The starting design is a nanobody that lies along the edge of a β-sheet in its target, the bacterial biotin carboxyl carrier protein of acetyl-CoA carboxylase.

Target sequence: MGTFYAASAPDAAPFVQVGDHVKKGQTVCLMEAMKMMNEVQAPCDCVIEEILQEDGALVSFGEPLLRYREG

Starting nanobody: QVQLQESGGGLVQAGGSLRLSCAASGTVSNIQLAGWYRQAPGKEREFVAAINSGGSTNYADSVKGRFTISRDNAKNTVYLQMNSLKPEDTAVYYCAVLGTDIGEGVIAIYWGQGTQVTVSS

Here is the predicted structure of the unmutated complex.
């Protein structure tokens, strides 16, 4: 289990929205997992196609966080 | 199509050592967080160790000082060095990885199938 956060704080703007173009290394969400808080970074220059979890959601391992399209 | 392959488990006498490996095959890239969990018979799965992309580590108290997690980014592989093994370390050990399935364009936390570690007295 891990916890998905869409923003840096409860009342902050989300890191990304569907349709956003992001650069490699850009933070797209936070995951609290394995007893560590981790910034999740875009693997490439890409477009966010889906955000598959809600802010504060408990996520089972194997469940997708985000889908993207390279470009 | 992400597959994690654990290896290095086996039978060992108390006081011995084993090194577990977890290699991602296929499309996994950008491992941002990796770790190990274990599950003994009749018990819940418990956290063992984790390492992030910056090299920061965390260990369960029960293994601190005996186990060392490391990673080799060139090989896309995570290791758990287990020294001074005790019978209570007997469990199935699972690797978990926060990373990217490039073929599907999906970011997730992926799991392995597990490798058995048995420590005899």
């Amino acid at each position: 289990m891990g916890t998905f956060y869409a923003a840096s704080a409860p009342d902050a703007a989300p890191f990304v929205q569907v349709g956003d173009h992001v650069k490699k290394g850009q933070t797209v969400c936070l995951m609290e997992a394995m007893k560590m808080m981790n910034e999740v970074q875009a693997p490439c220059d890409c477009v966010i196609e889906e955000i598959l979890q809600e802010d504060g959601a408990l996520v089972s391992f194997g469940e997708p966080l985000l889908r993207y399209r390279e470009g | 199509q992400v597959q994690l392959q654990e290896s290095g488990g086996g039978l060992v006498q108390a006081g011995g050592s084993l090194r577990l490996s977890c290699a991602a095959s296929g499309t996994v890239s950008n491992i941002q967080l990796a770790g190990w969990y274990r599950q003994a018979p009749g018990k819940e799965r418990e956290f063992v160790a984790a390492i992030n992309s910056g090299g920061s580590t965390n260990y369960a108290d029960s293994v601190k000082g005996r186990f060392t997690i490391s990673r080799d980014n060139a090989k896309n592989t995570v290791y758990l060095q287990m020294n001074s093994l005790k019978p209570e370390d007997t469990a199935v050990y699972y690797c978990a990885v926060l990373g990217t399935d490039i073929g599907e364009g999906v970011i997730a936390i992926y799991w392995g199938q597990g490798t058995q570690v048995t420590v005899s007295s």

Numbering is sequential along each chain, with no antibody scheme, and residues belong to the binder unless marked as the target's. In CDR3, G105, I107 and I109 make backbone hydrogen bonds with target G62, L65, L66 and Y68, while L98 rests on target M31 and V40. CDR1, CDR2 and the framework gather around target M34, K35 and M36. All structures and binding changes here are computed predictions, not laboratory observations. Each mutant is made from, and compared with, the best design so far, called the reference.

What happens with L98→R and A108→P, both in CDR3?

Prediction: The pair is predicted to destabilize the complex greatly. L98 lay against target M31 and V40, and A108 grazed target P64, but the mutant cannot be placed reliably. A buried charge or a proline distorting the paired backbone could be responsible.

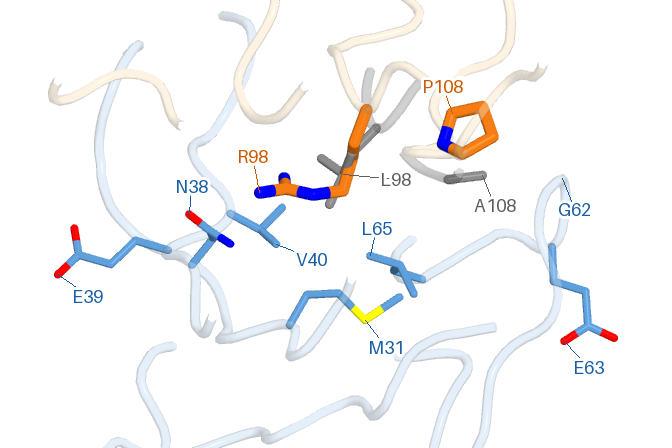
L98→R and A108→P near target M31, V40 and L65, with old side chains gray, new ones orange and target residues blue. In every panel, a dashed line is a polar contact in that particular model; only those that persist from model to model count as bonds in the text.

What does G105→S do in CDR3?

Prediction: It is predicted to be neutral. Serine keeps the backbone hydrogen bond to target Y68 and adds packing there, while I107 loses its contact with that ring, perhaps an even trade.

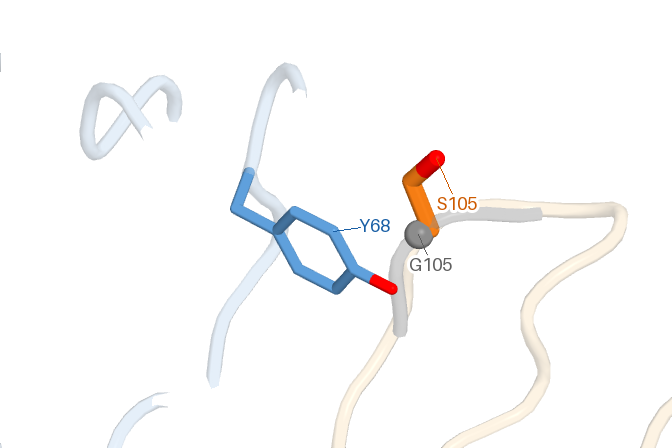
G105→S beside target Y68.

How does an aromatic ring fare in CDR1, with L33→Y?

Prediction: Predicted binding is about the same. Leucine touched target A33, M34 and N38, and tyrosine retains only the last. The contacts do not explain why that loss is tolerated.

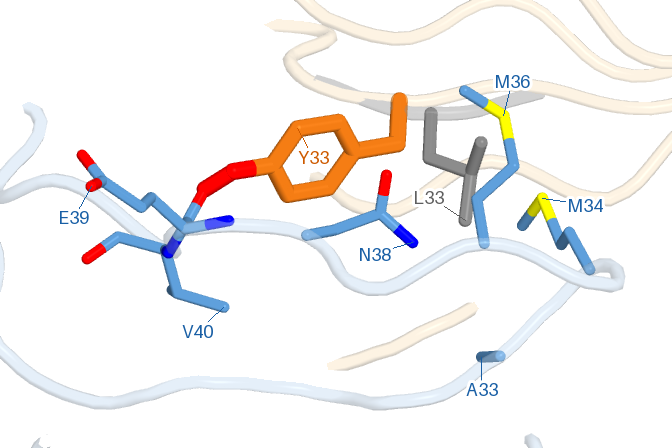
L33→Y near target A33, M34 and N38.

What about S53→R in CDR2 with V106→I in CDR3?

Prediction: This mutant is expected to be a stronger binder and becomes the reference. Serine had no steady contact, arginine just reaches target Q41, and isoleucine covers target P64 and R67 as valine did. These small differences do not reveal which substitution helps.

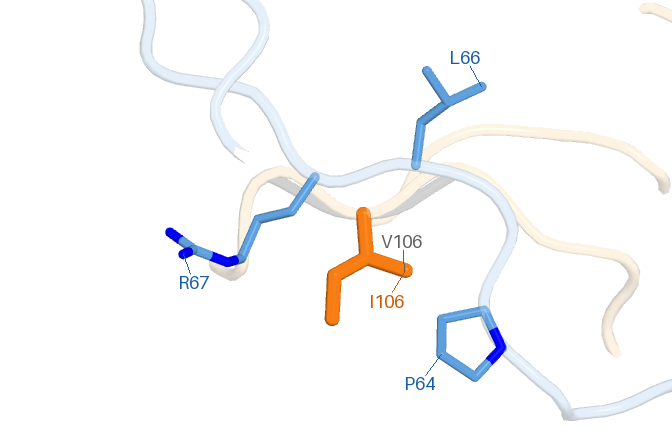
V106→I beside target P64 and R67.

What follows from L33→I in CDR1 with L98→K and I107→L in CDR3?

Prediction: Predicted binding is much weaker. The old side chains covered target M34, M31 and V40, and no trustworthy arrangement emerges for the new ones. Lysine on a nonpolar patch is a plausible cause, though it is not tested alone.

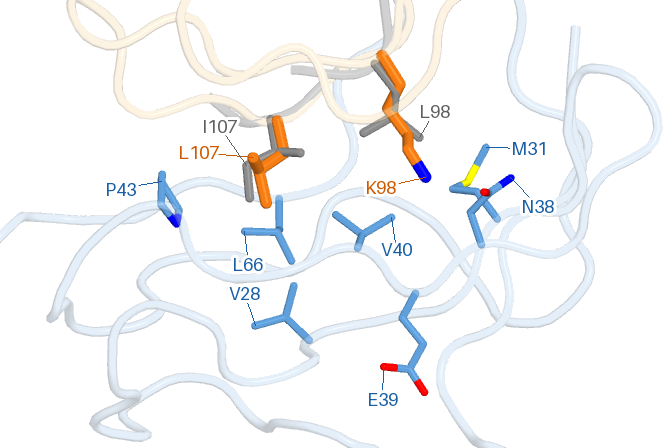
I107→L and L98→K near target M31, V40 and L66.

How do G35→R in CDR1 and I109→Y in CDR3 affect the fit?

Prediction: Together they are predicted to be strongly deleterious. Tyrosine keeps isoleucine's contacts with target F61 and G62, and arginine, like glycine, only skims target M34. However, L33 loses target A33 and M34, and F47 loses target K35, which suggests crowding.

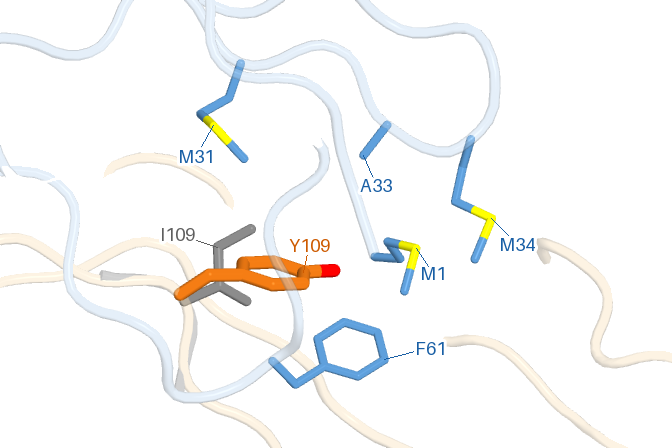
I109→Y near target M31, M34 and F61.

Where do N30→D in CDR1 and I102→L in CDR3 leave us?

Prediction: The pair is predicted to be neutral. Position 30 still leans on target P43 and position 102 still brushes target Y68, so neither the charge nor the altered branching finds a new partner.

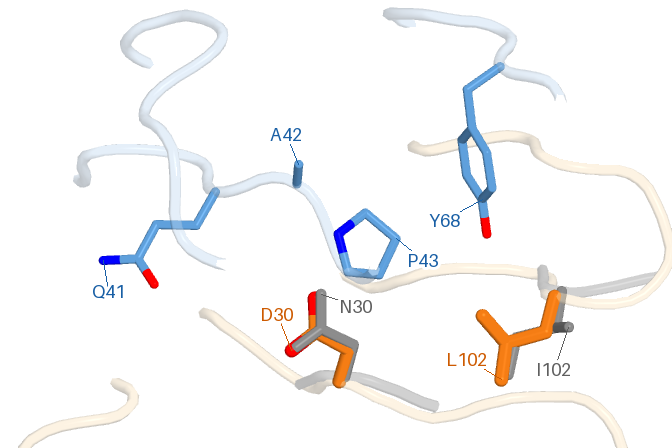
N30→D and I102→L near target P43 and Y68.

And I109→M alone, in CDR3?

Prediction: It is predicted to stabilize the complex and is carried forward. Methionine keeps the packing on target F61 and the backbone bond to target G62, and adds target M1 and M31. A96 gains target M34, although Q32, Y37 and I107 lose some packing. A flexible, unbranched chain probably fits this hydrophobic patch better.

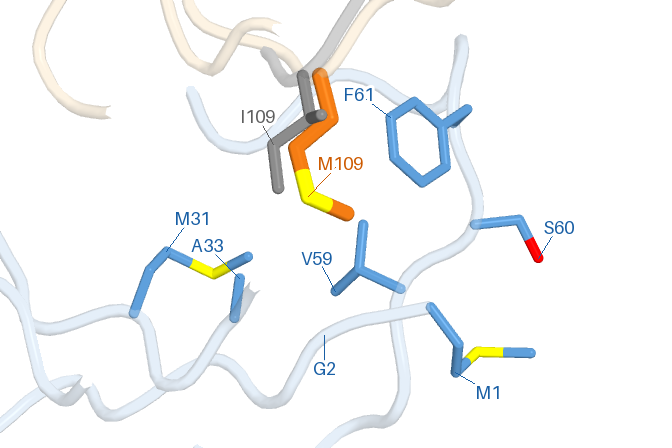
I109→M among target M1, M31 and F61.

What comes of G99→A, I102→R and I106→V, all in CDR3?

Prediction: The combination is predicted to be beneficial and becomes the reference. Where isoleucine grazed target Y68, R102 forms a salt bridge with target E70. The restored V106 touches target R67 as well as P64, while position 99 stays out of contact. The charge pair is the likeliest contributor, though not isolated here.

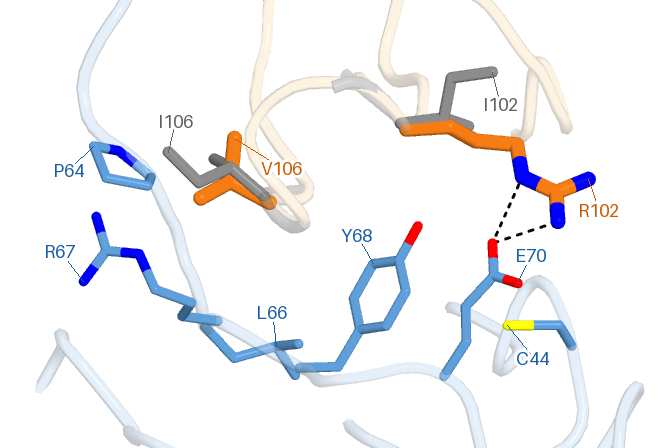
I106→V and I102→R near target P64, R67 and E70.

What if that CDR3 position changes again, with R102→P?

Prediction: Predicted binding is weaker. Proline gives up the salt bridge to target E70 and scarcely meets target Y68. This supports a role for the charge pair, although proline may also constrain the loop.

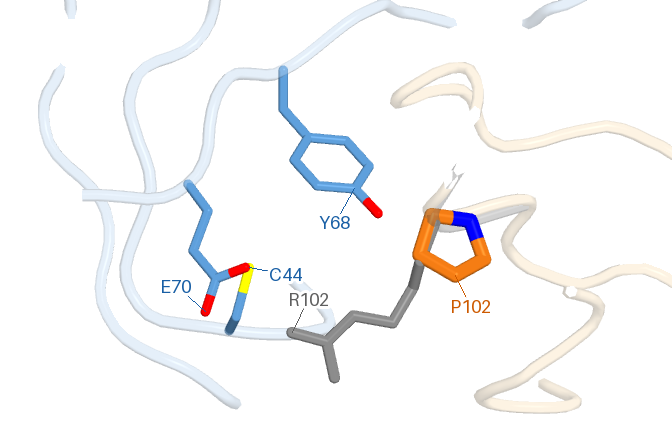
R102→P near target Y68 and E70.

How does N30→D in CDR1 combine with I107→V and A108→L in CDR3?

Prediction: The mutant is expected to be a much weaker binder. Aspartate loosens the contact with target P43, and the shorter valine keeps its backbone bonds but loses target V40. Leucine adds packing on target G62 and P64, evidently without rescuing the combination.

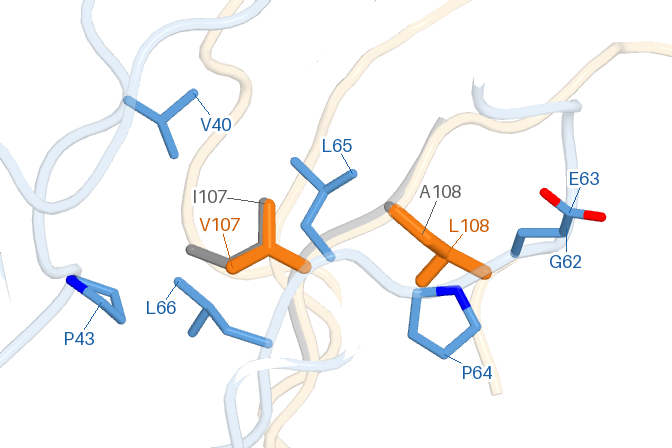
I107→V and A108→L near target V40, P64 and L66.

What of N30→L, N52→F and L98→Q, one in each CDR?

Prediction: They are predicted to destabilize the complex severely. Position 30 stays on target P43, while position 52 shifts from target M36 to N38. Glutamine retains target M31 and hydrogen bonds to target N38, which L33 no longer touches. That bond may not repay the cost of burying a polar group.

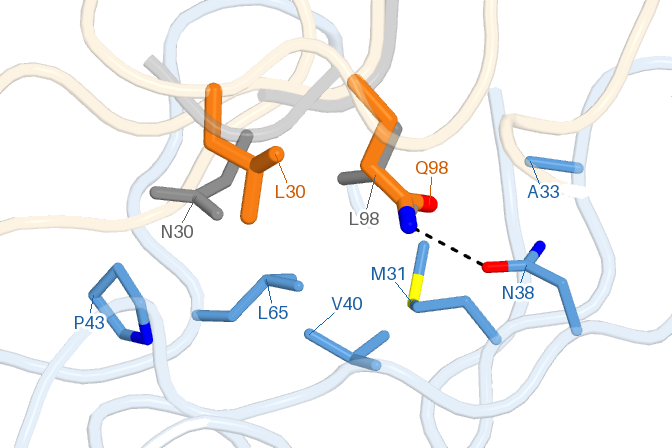
L98→Q and N30→L near target M31, N38 and P43.

What should we expect from L33→P in CDR1 with R102→Y and G105→L in CDR3?

Prediction: The set is predicted to be deleterious. Proline loses target A33 and tyrosine forfeits the salt bridge to target E70, although leucine adds packing on target Y68. The missing charge would fit the result for R102→P.

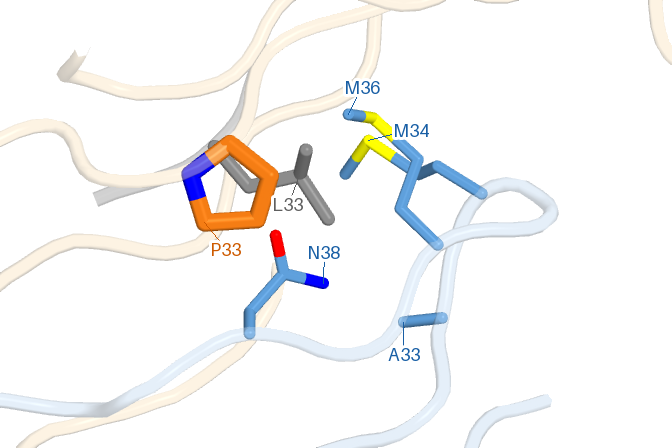
L33→P near target A33, M34 and N38.

And L33→V in CDR1 with D101→Y and Y110→E in CDR3?

Prediction: This is expected to be a weaker binder. Valine loses target A33, position 101 loses its faint contact with target Y68, and position 110 remains marginal beside target F61. R53 also loses a hydrogen bond that it makes to target Q41 in the reference, so several causes are possible.

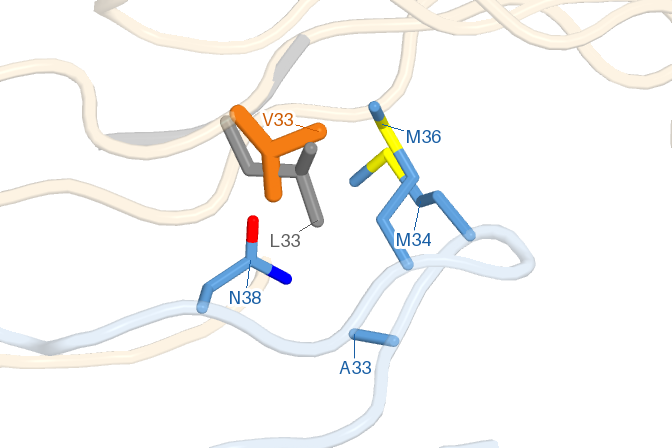
L33→V near target A33, M34 and N38.

How do N52→S and R53→L in CDR2 fare with L98→I in CDR3?

Prediction: They are predicted to destabilize the complex. Serine hardly reaches target M36, and leucine cannot replace arginine's hydrogen bond to target Q41. Isoleucine keeps target M31, so the CDR2 losses offer the more visible explanation.

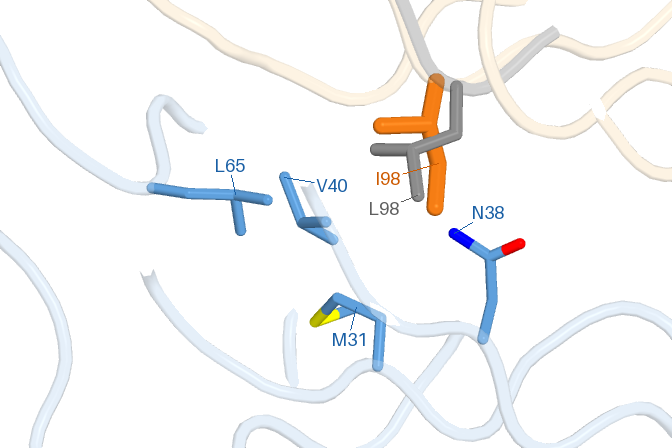
L98→I near target M31 and V40.

What happens when G55→R in CDR2 accompanies M109→I in CDR3?

Prediction: The pair is predicted to be deleterious. Position 55 has no steady contact either way. Isoleucine loses target M1 and A96 loses target M34, undoing contacts that arrived with methionine.

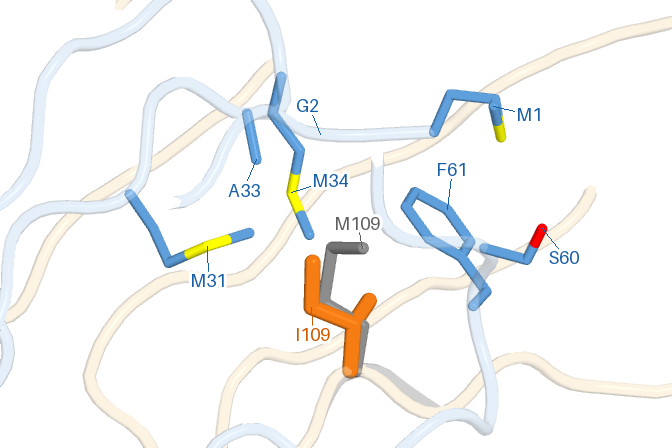
M109→I among target M1, M31 and F61.

What do S29→L in CDR1 and I51→K and N52→I in CDR2 bring?

Prediction: Predicted binding is weaker. L29 picks up target P43 as N30 loses it, position 51 still skims target M36, and I52 adds target N38. R53 loses its hydrogen bond to target Q41, which may outweigh the added packing.

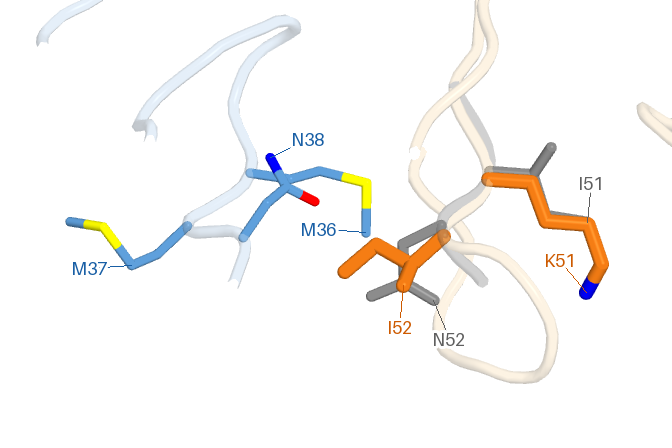
N52→I and I51→K near target M36 and N38.

How about L33→I in CDR1 with A108→V and M109→I in CDR3?

Prediction: The mutant is expected to be a far weaker binder. I33 trades target A33 for M36, valine presses on target G62 and P64, and I109 loses target M1. Bulk at 108 may compound the loss of methionine.

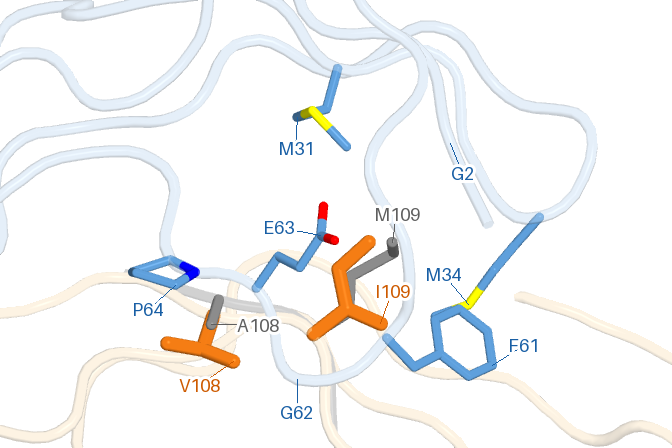
M109→I and A108→V near target M31, F61 and P64.

What results from G35→A in CDR1 with L98→I and I107→V in CDR3?

Prediction: These substitutions are predicted to destabilize the complex. Alanine settles against target M34 and isoleucine retains target M31, but valine again falls short of target V40. Shortening 107 or moving the branch at 98 may spoil the fit.

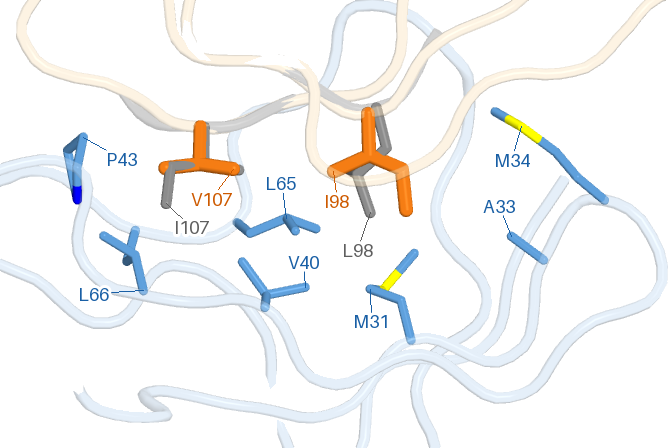
I107→V and L98→I near target M31, V40 and L66.

The best design overall carries S53→R, G99→A, I102→R and I109→M, with V106 back as it began. Its predicted binding is much stronger than the starting design's, and its interface is modelled with confidence.

Final nanobody: QVQLQESGGGLVQAGGSLRLSCAASGTVSNIQLAGWYRQAPGKEREFVAAINRGGSTNYADSVKGRFTISRDNAKNTVYLQMNSLKPEDTAVYYCAVLATDRGEGVIAMYWGQGTQVTVSS

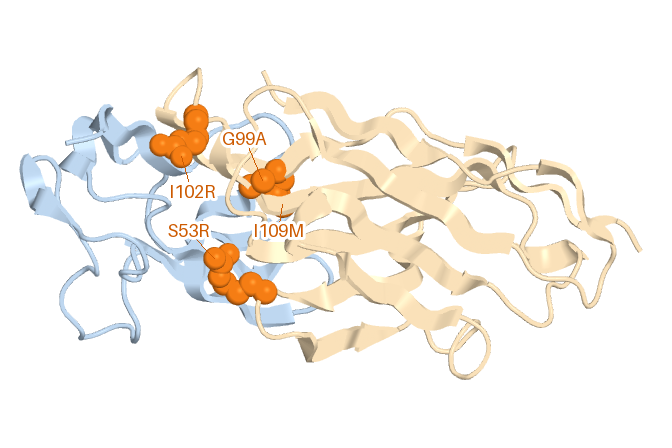
The final complex, with the target pale blue, the binder pale orange and side chains that differ from the start as orange spheres.

What, then, does this target want? The predictions favor a CDR3 that pairs its backbone with the target at 105, 107 and 109 and covers the adjoining hydrophobic surface with leucine at 98, isoleucine at 107 and methionine at 109. That methionine is the only gain shown by a lone substitution. Nearby, L33, Y37 and F47 enclose target M34, and W111 lies against target F61. At the rim, the predictions favor arginine at 102 for target E70 and, less certainly, arginine at 53 for target Q41.

They disfavor mutants with charged or polar residues at 98, a shorter side chain at 107, larger replacements for alanine at 108, or bulky residues at both 35 and 109. Those warnings come from combined substitutions, so the blame on any one position remains an inference.